Engineer: The target is a pyridoxamine 5'-phosphate oxidase family protein from Trebonia sp.

Target sequence: MALLDVARGDDRHTAERLTAEPVIWLGTVRPDGRPHHVPVWFAWHDPLVLIFSMPNTAKVRNMRVSPAVSLSLDSADGGRDIVLAEGRATLVTRADQHPHFLAAKFREKYAQSLDDTSFEQWRATFSQPLLIHVQRITAWTRTATGVAYRVVP

Starting minibinder: MKKKNKKLIKKLKGKVSKETRIKLQALVGESDPSGPDLSKEEIKKIFEEAEKNVKKDGLKILKEFKKEFFK

Folding the sequences together gives this model.
Amino acid sequence: MALLDVARGDDRHTAERLTAEPVIWLGTVRPDGRPHHVPVWFAWHDPLVLIFSMPNTAKVRNMRVSPAVSLSLDSADGGRDIVLAEGRATLVTRADQHPHFLAAKFREKYAQSLDDTSFEQWRATFSQPLLIHVQRITAWTRTATGVAYRVVP
Amino acid sequence: MKKKNKKLIKKLKGKVSKETRIKLQALVGESDPSGPDLSKEEIKKIFEEAEKNVKKDGLKILKEFKKEFFK
């Protein structure tokens, strides 16, 4: 069930940013409860985010003990265009357990950002898929009269 | 601070395996912005493997990269 109603101009803008932006910041919780925050490549299909990670990273270790995650895009328009999200992460343990269409979308988004390496070679190194089910989006968008504030659902 | 590392990684093309180059790029966020949230031990392993497998004509470049990374 989608979180954003793309018939609304503000939700359509948020969806467009999530589709097009190359980087999102991922917040995770360490085993001792301290926050951890890293930028990642990602693919969006409401309400899912797919990330591929190197397996021996802090974000992967954190997700093994706590599925709570946050996501944020860089602010834009002098702080008037903001996308924040929170949700729950799953470490995908088999290649056939994540949505094939979302993996294809990730490949399409990033294959041209690789130099002389194929996506398959990159993917073999970034071998741990992370699937995030987003539960809430909070956004600010520019309107004709100022800034609209939106929380979904 | 990362401009020199980008130049050095380009010079390593063909002198280390593609897997090694991908890992070095990840350490400095060049083609993958995730940055290194690897442990010190895993970073050390990446450099050890790179040094073990680098072609002779890439060794100076790799050592300069390592020096800049830890600077």

Analyst: All structures and binding effects here come from computation rather than measurement.

Engineer: What does Ile22→Val do in the binder's second helix?

Analyst: It comes out level in the prediction, so the starting design remains the parent. Ile22 rests against the target's Thr117, Gln121, Trp122, Thr125 and Phe126. The shorter valine keeps Trp122, Thr125 and Phe126, which appears to be enough. Binder Gln25 gains a hydrogen bond to target Thr117, while binder Arg21 loses its salt bridge to Asp115.

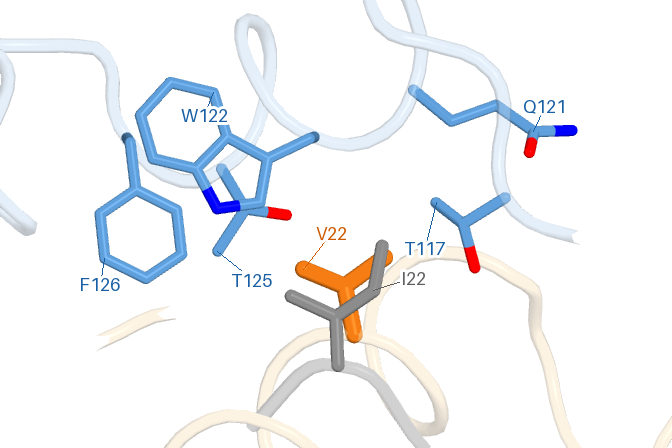
Ile22→Val near Thr117, Gln121, Trp122, Thr125 and Phe126, with the old side chain gray, the new one orange and target residues blue. Throughout, dashed lines are the polar contacts of just the one model drawn; a bond that most other predictions lack is treated as absent in the text.

Engineer: And Arg21→Pro, next door?

Analyst: That underperforms in silico. Arginine forms salt bridges with the target's Asp115 and Asp116, whereas proline makes no lasting contact. Losing the charge probably matters, and proline may also strain the helix.

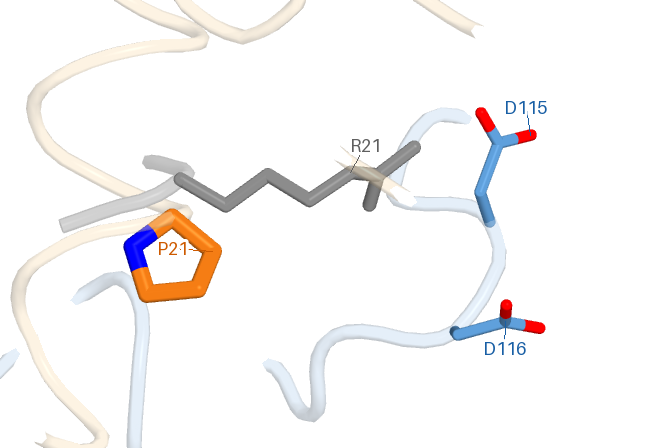
Arg21→Pro with target Asp115 and Asp116.

Engineer: How about Ile22→Leu?

Analyst: It ties with the parent in silico and is not kept. Of isoleucine's target partners, leucine retains only Thr117 and Trp122. The site seems tolerant of shape among these hydrophobic side chains, all of which touch Trp122.

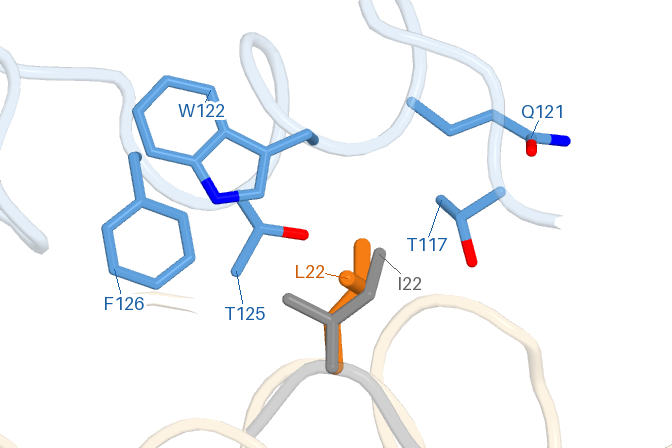
Ile22→Leu with target Thr117, Gln121, Trp122, Thr125 and Phe126.

Engineer: What happens with Asp37→Ile, in the loop after that helix?

Analyst: The variant comes out far behind in the prediction, with no reliable placement on the target. Asp37 nestles against the target's His36, Val38, Thr57 and Ala58, and shares a backbone hydrogen bond with Ala58. It also forms a salt bridge with Lys59 and a hydrogen bond to that residue's backbone. Isoleucine's side chain can do neither, so it likely removes a polar anchor.

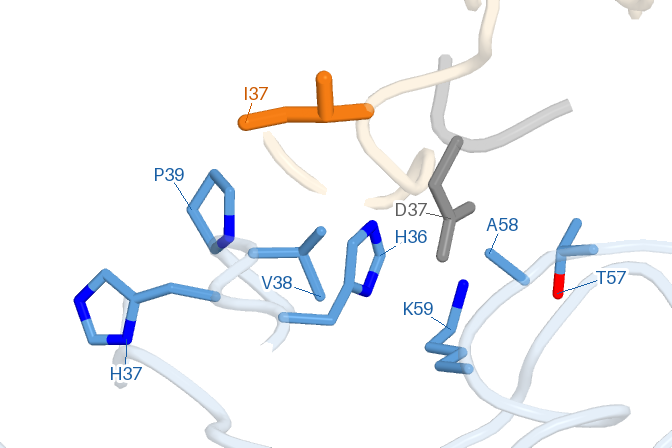
Asp37→Ile with target His36, Val38, Thr57, Ala58 and Lys59.

Engineer: Where does Lys18→Leu land?

Analyst: About even in the prediction, and the parent stays. Both side chains lean on target Gln121 from the second helix, suggesting that this contact needs no charge. Binder Arg21 again lets go of Asp115 without evident cost.

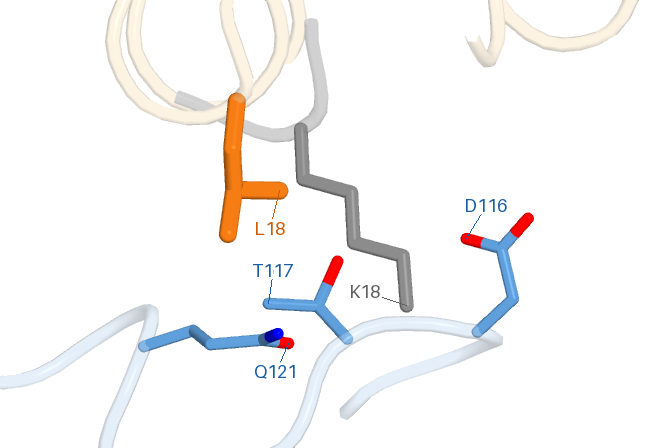
Lys18→Leu with target Asp116, Thr117 and Gln121.

Engineer: What about Ser31→Val, in the loop?

Analyst: This outperforms the parent in silico and takes its place. Serine only grazes the target's Trp41. Valine settles against the target's Leu114, Trp122 and Phe126, and its backbone hydrogen-bonds to Trp122. Filling out this hydrophobic patch plausibly explains the gain, which comes even though binder Arg21 loses Asp115.

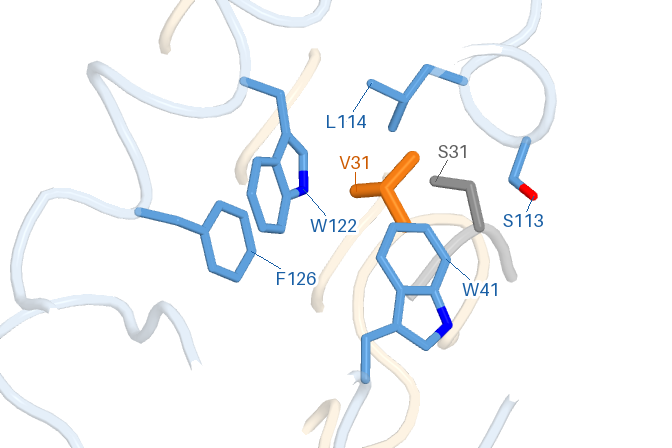
Ser31→Val with target Trp41, Leu114, Trp122 and Phe126.

Engineer: With Val31 in place, what does Asp32→Gly do?

Analyst: It comes out behind in the prediction. Asp32 lies against target Phe126, while glycine merely brushes Trp41. Binder Asp37 and Leu38 pick up target Thr57, but Lys18, Pro33 and Ser34 lose Gln121, Val23 and Val38, respectively. Glycine may leave the loop too flexible.

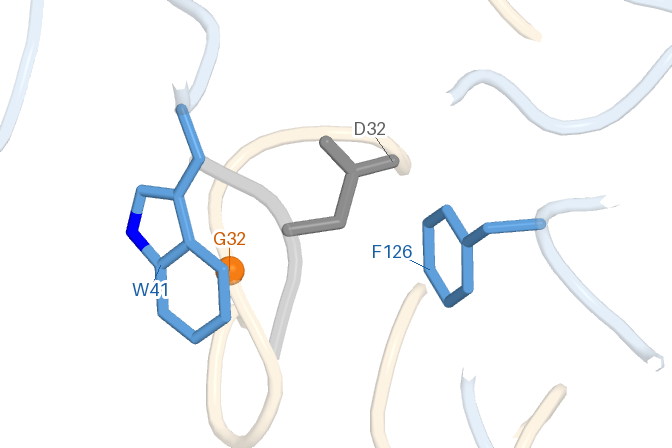
Asp32→Gly with target Trp41 and Phe126.

Engineer: And Val31→His?

Analyst: The two are roughly matched in silico, so valine stays. Histidine keeps the contact with target Leu114 and the backbone hydrogen bond to Trp122. It trades side-chain packing at Trp122 and Phe126 for Trp41, Asp115 and a hydrogen bond to Ser113's backbone. Binder Arg21 also regains Asp115. Reaching Leu114 and bonding to Trp122 may matter more than being purely hydrophobic.

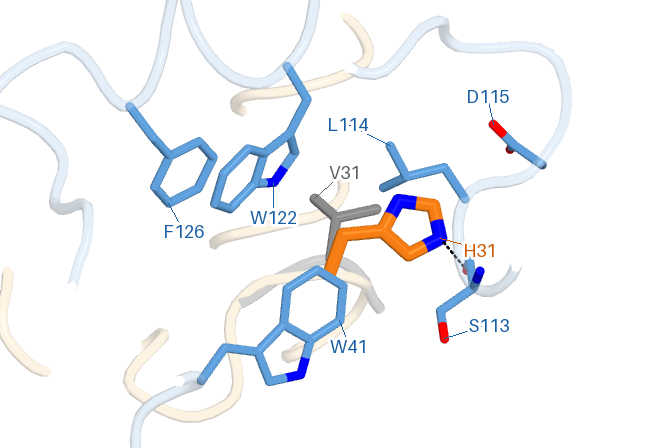
Val31→His with target Trp41, Ser113, Leu114, Asp115, Trp122 and Phe126.

Engineer: How does Pro33→Gln fare?

Analyst: It underperforms in silico. This loop proline fits against the target's Val23, Pro39, Val40 and Trp41, and glutamine holds only Pro39. Binder Ser34 also loses its backbone hydrogen bond to Pro39. The ring probably both suits this nonpolar surface and positions its neighbour, and new contacts at binder Arg21 and Asp37 do not compensate.

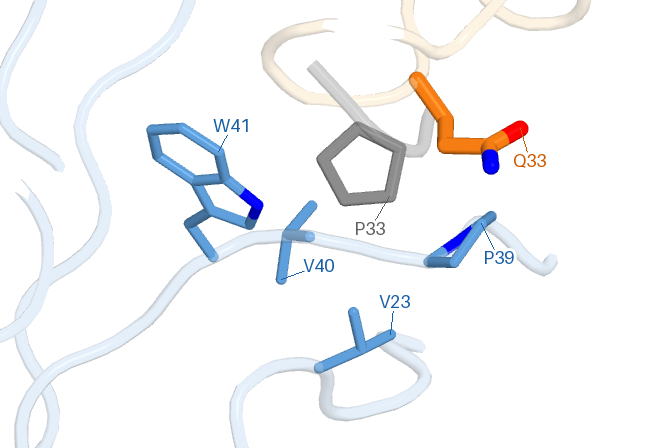
Pro33→Gln with target Val23, Pro39, Val40 and Trp41.

Engineer: What does Glu30→Arg give, in the same loop?

Analyst: A variant that comes out behind in the prediction. Glutamate only skims the target's Trp41 and Ser113, while arginine forms a salt bridge with Asp115. Binder Asp37 gains a hydrogen bond to target His36, and Ser34 loses packing against Pro39. The contacts do not clearly explain the decline, but an added salt bridge is no guarantee of predicted improvement.

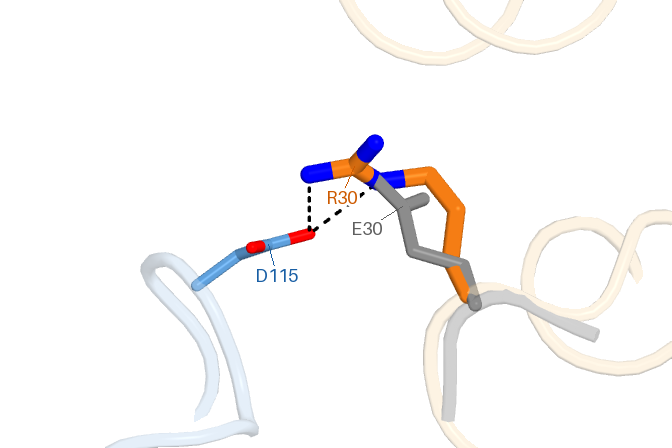
Glu30→Arg with target Asp115.

Engineer: And Glu30→Leu?

Analyst: Leucine comes out ahead in the prediction and joins Val31 in the new parent. Like glutamate, it hardly meets the target's Trp41 and Ser113. Elsewhere, binder Gln25 and Asp37 gain hydrogen bonds to target Thr117 and His36, and Leu38 reaches Thr57, though Asp37 drops a bond to Ala58's backbone. The benefit may be indirect, with an uncharged residue helping the loop settle.

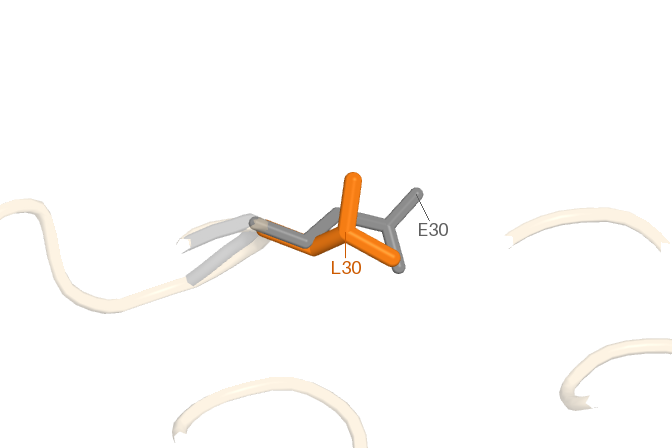
Glu30→Leu, with no target residue near enough to be drawn.

Engineer: On that parent, what about Gln25→Met in the second helix?

Analyst: It draws level in silico and is not carried forward. Glutamine's hydrogen bond to target Thr117 gives way to faint contact with Leu114, Asp115 and Thr117, while binder Lys23 picks up Met54. That hydrogen bond looks dispensable.

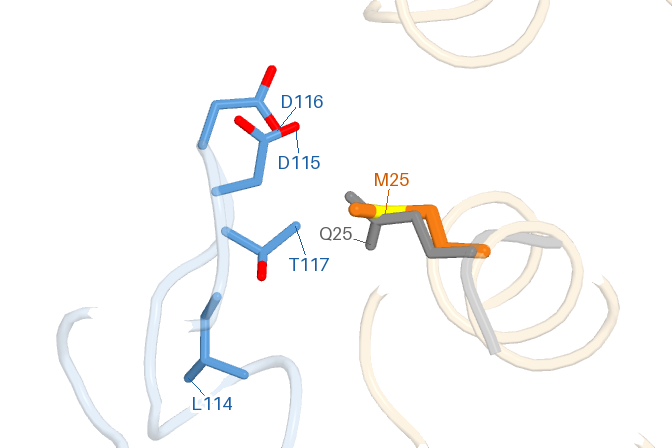
Gln25→Met with target Leu114, Asp115, Asp116 and Thr117.

Engineer: What does Glu42→Tyr do in the third helix?

Analyst: It underperforms the parent in silico. Both residues touch target Asn56, so the ring finds no new partner. Binder Ala26 loses target Phe126, Leu38 loses Asn56, and Asp37 exchanges one kind of hydrogen bond to Ala58 for another. The swap may unsettle the wider fit.

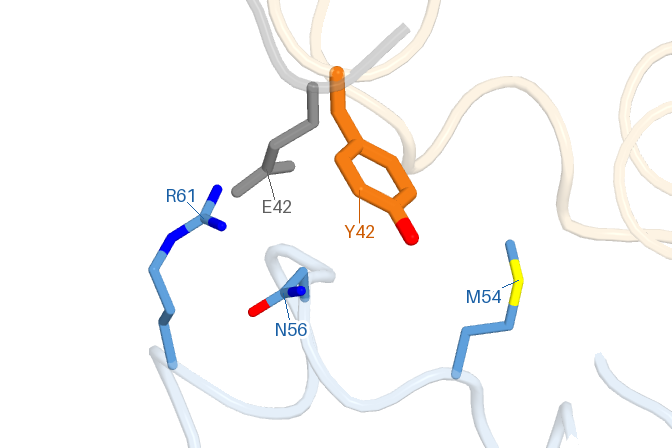
Glu42→Tyr with target Met54, Asn56 and Arg61.

Engineer: How about Arg21→Gln?

Analyst: That comes out behind in the prediction. The salt bridge to target Asp116 disappears, leaving a glancing contact with Thr117. Binder Lys10 loses its salt bridge to Asp115, and Gln25 its bond to Thr117. Glutamine suits helices far better than proline, so the decline with both points to the missing positive charge.

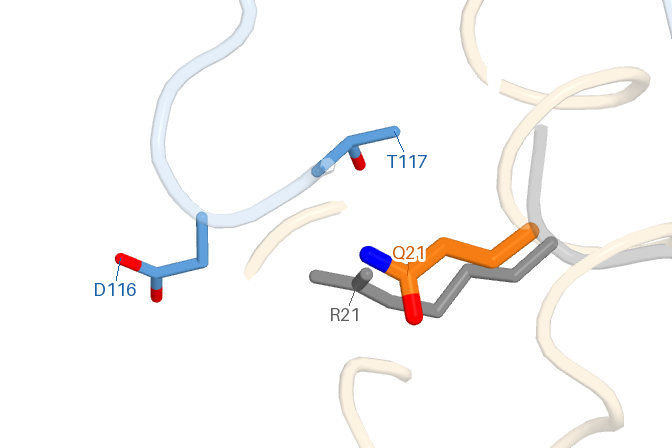
Arg21→Gln with target Asp116 and Thr117.

Engineer: And Glu42→Met?

Analyst: Methionine underperforms in silico. It keeps target Asn56 and adds Thr57, but binder Leu38 loses both, even as Asp37 gains contacts nearby. Tyrosine also cost Leu38 its Asn56 contact, so glutamate may better preserve the local fit. Its charge could help too, although it forms no predicted salt bridge.

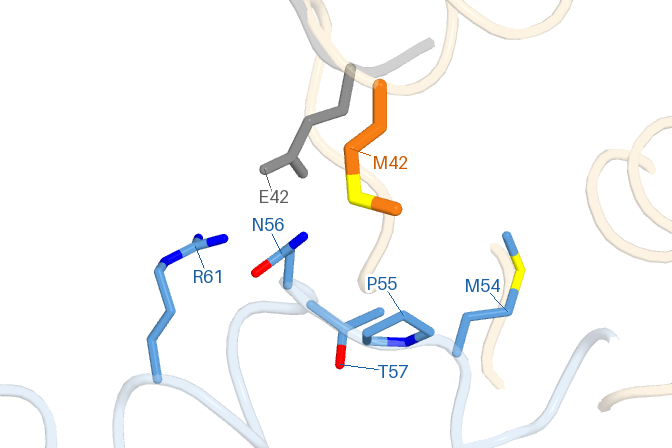
Glu42→Met with target Met54, Asn56, Thr57 and Arg61.

Engineer: What happens with Ala26→Ile, in the second helix?

Analyst: It comes out well behind in the prediction, a large drop. Alanine touches target Phe126, and isoleucine adds Met54. However, binder Ile22 loses Trp122 and Phe126, and Ser34 loses its backbone bond to Pro39. The extra bulk probably wedges the helix away from the target.

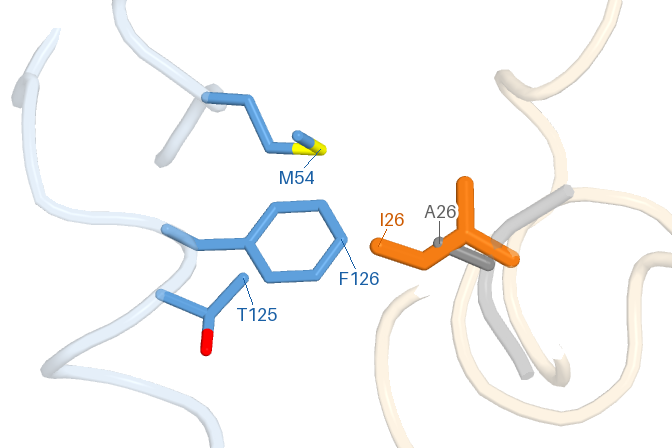
Ala26→Ile with target Met54, Thr125 and Phe126.

Engineer: And Ile22→Glu?

Analyst: It underperforms by a wide margin in silico, and its position on the target becomes uncertain. Isoleucine's patch includes the target's Trp122 and Phe126, where valine and leucine were tolerated. Burying a negative charge against those aromatic rings is likely too costly.

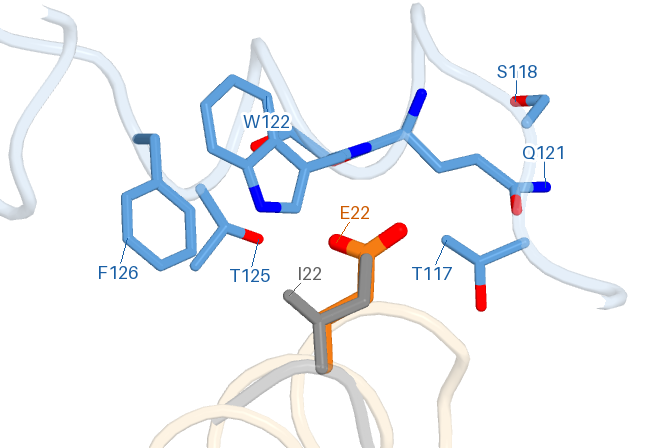
Ile22→Glu laid onto the parent's pose, with target Thr117, Gln121, Trp122, Thr125 and Phe126.

Engineer: Which design is best overall?

Analyst: Glu30→Leu/Ser31→Val, which comes out far ahead of the start in the prediction and has a confidently modelled interface.

Final sequence: MKKKNKKLIKKLKGKVSKETRIKLQALVGLVDPSGPDLSKEEIKKIFEEAEKNVKKDGLKILKEFKKEFFK

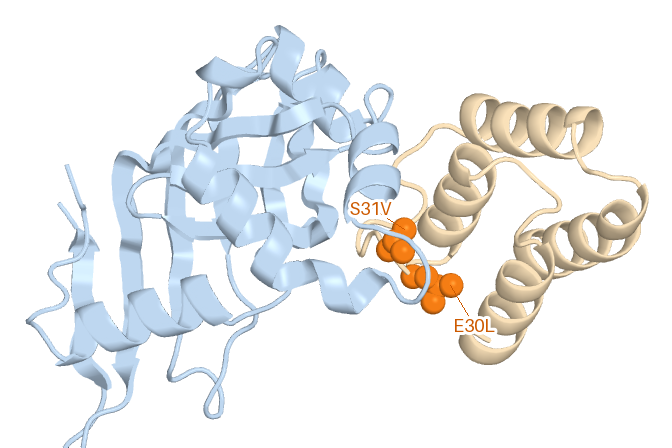
The whole final complex, with the target pale blue, the binder pale orange and the changed side chains as orange spheres.

Engineer: So what does this target want from a binder?

Analyst: The predictions favor covering its hydrophobic patch around Leu114, Trp122 and Phe126. That means isoleucine, valine or leucine at binder position 22, a small alanine at 26, and valine or histidine at 31. In the binder's loop, they favor leucine at 30, aspartate over glycine at 32, and Pro33 against the target's Val23, Pro39, Val40 and Trp41, with Ser34 bonding to Pro39's backbone.

They also favor matched charges: binder Arg21 facing target Asp116, and binder Asp37 facing target Lys59. Glu42 is preferred beside target Asn56, while binder positions 18 and 25 look more forgiving.

The swaps predicted to cost most put charge at 22, bulk at 26 or a hydrophobic side chain at 37. The predictions also disfavor neutralizing Arg21, replacing Pro33 and putting arginine at 30, and an added contact can be a poor trade when it disturbs those already in place.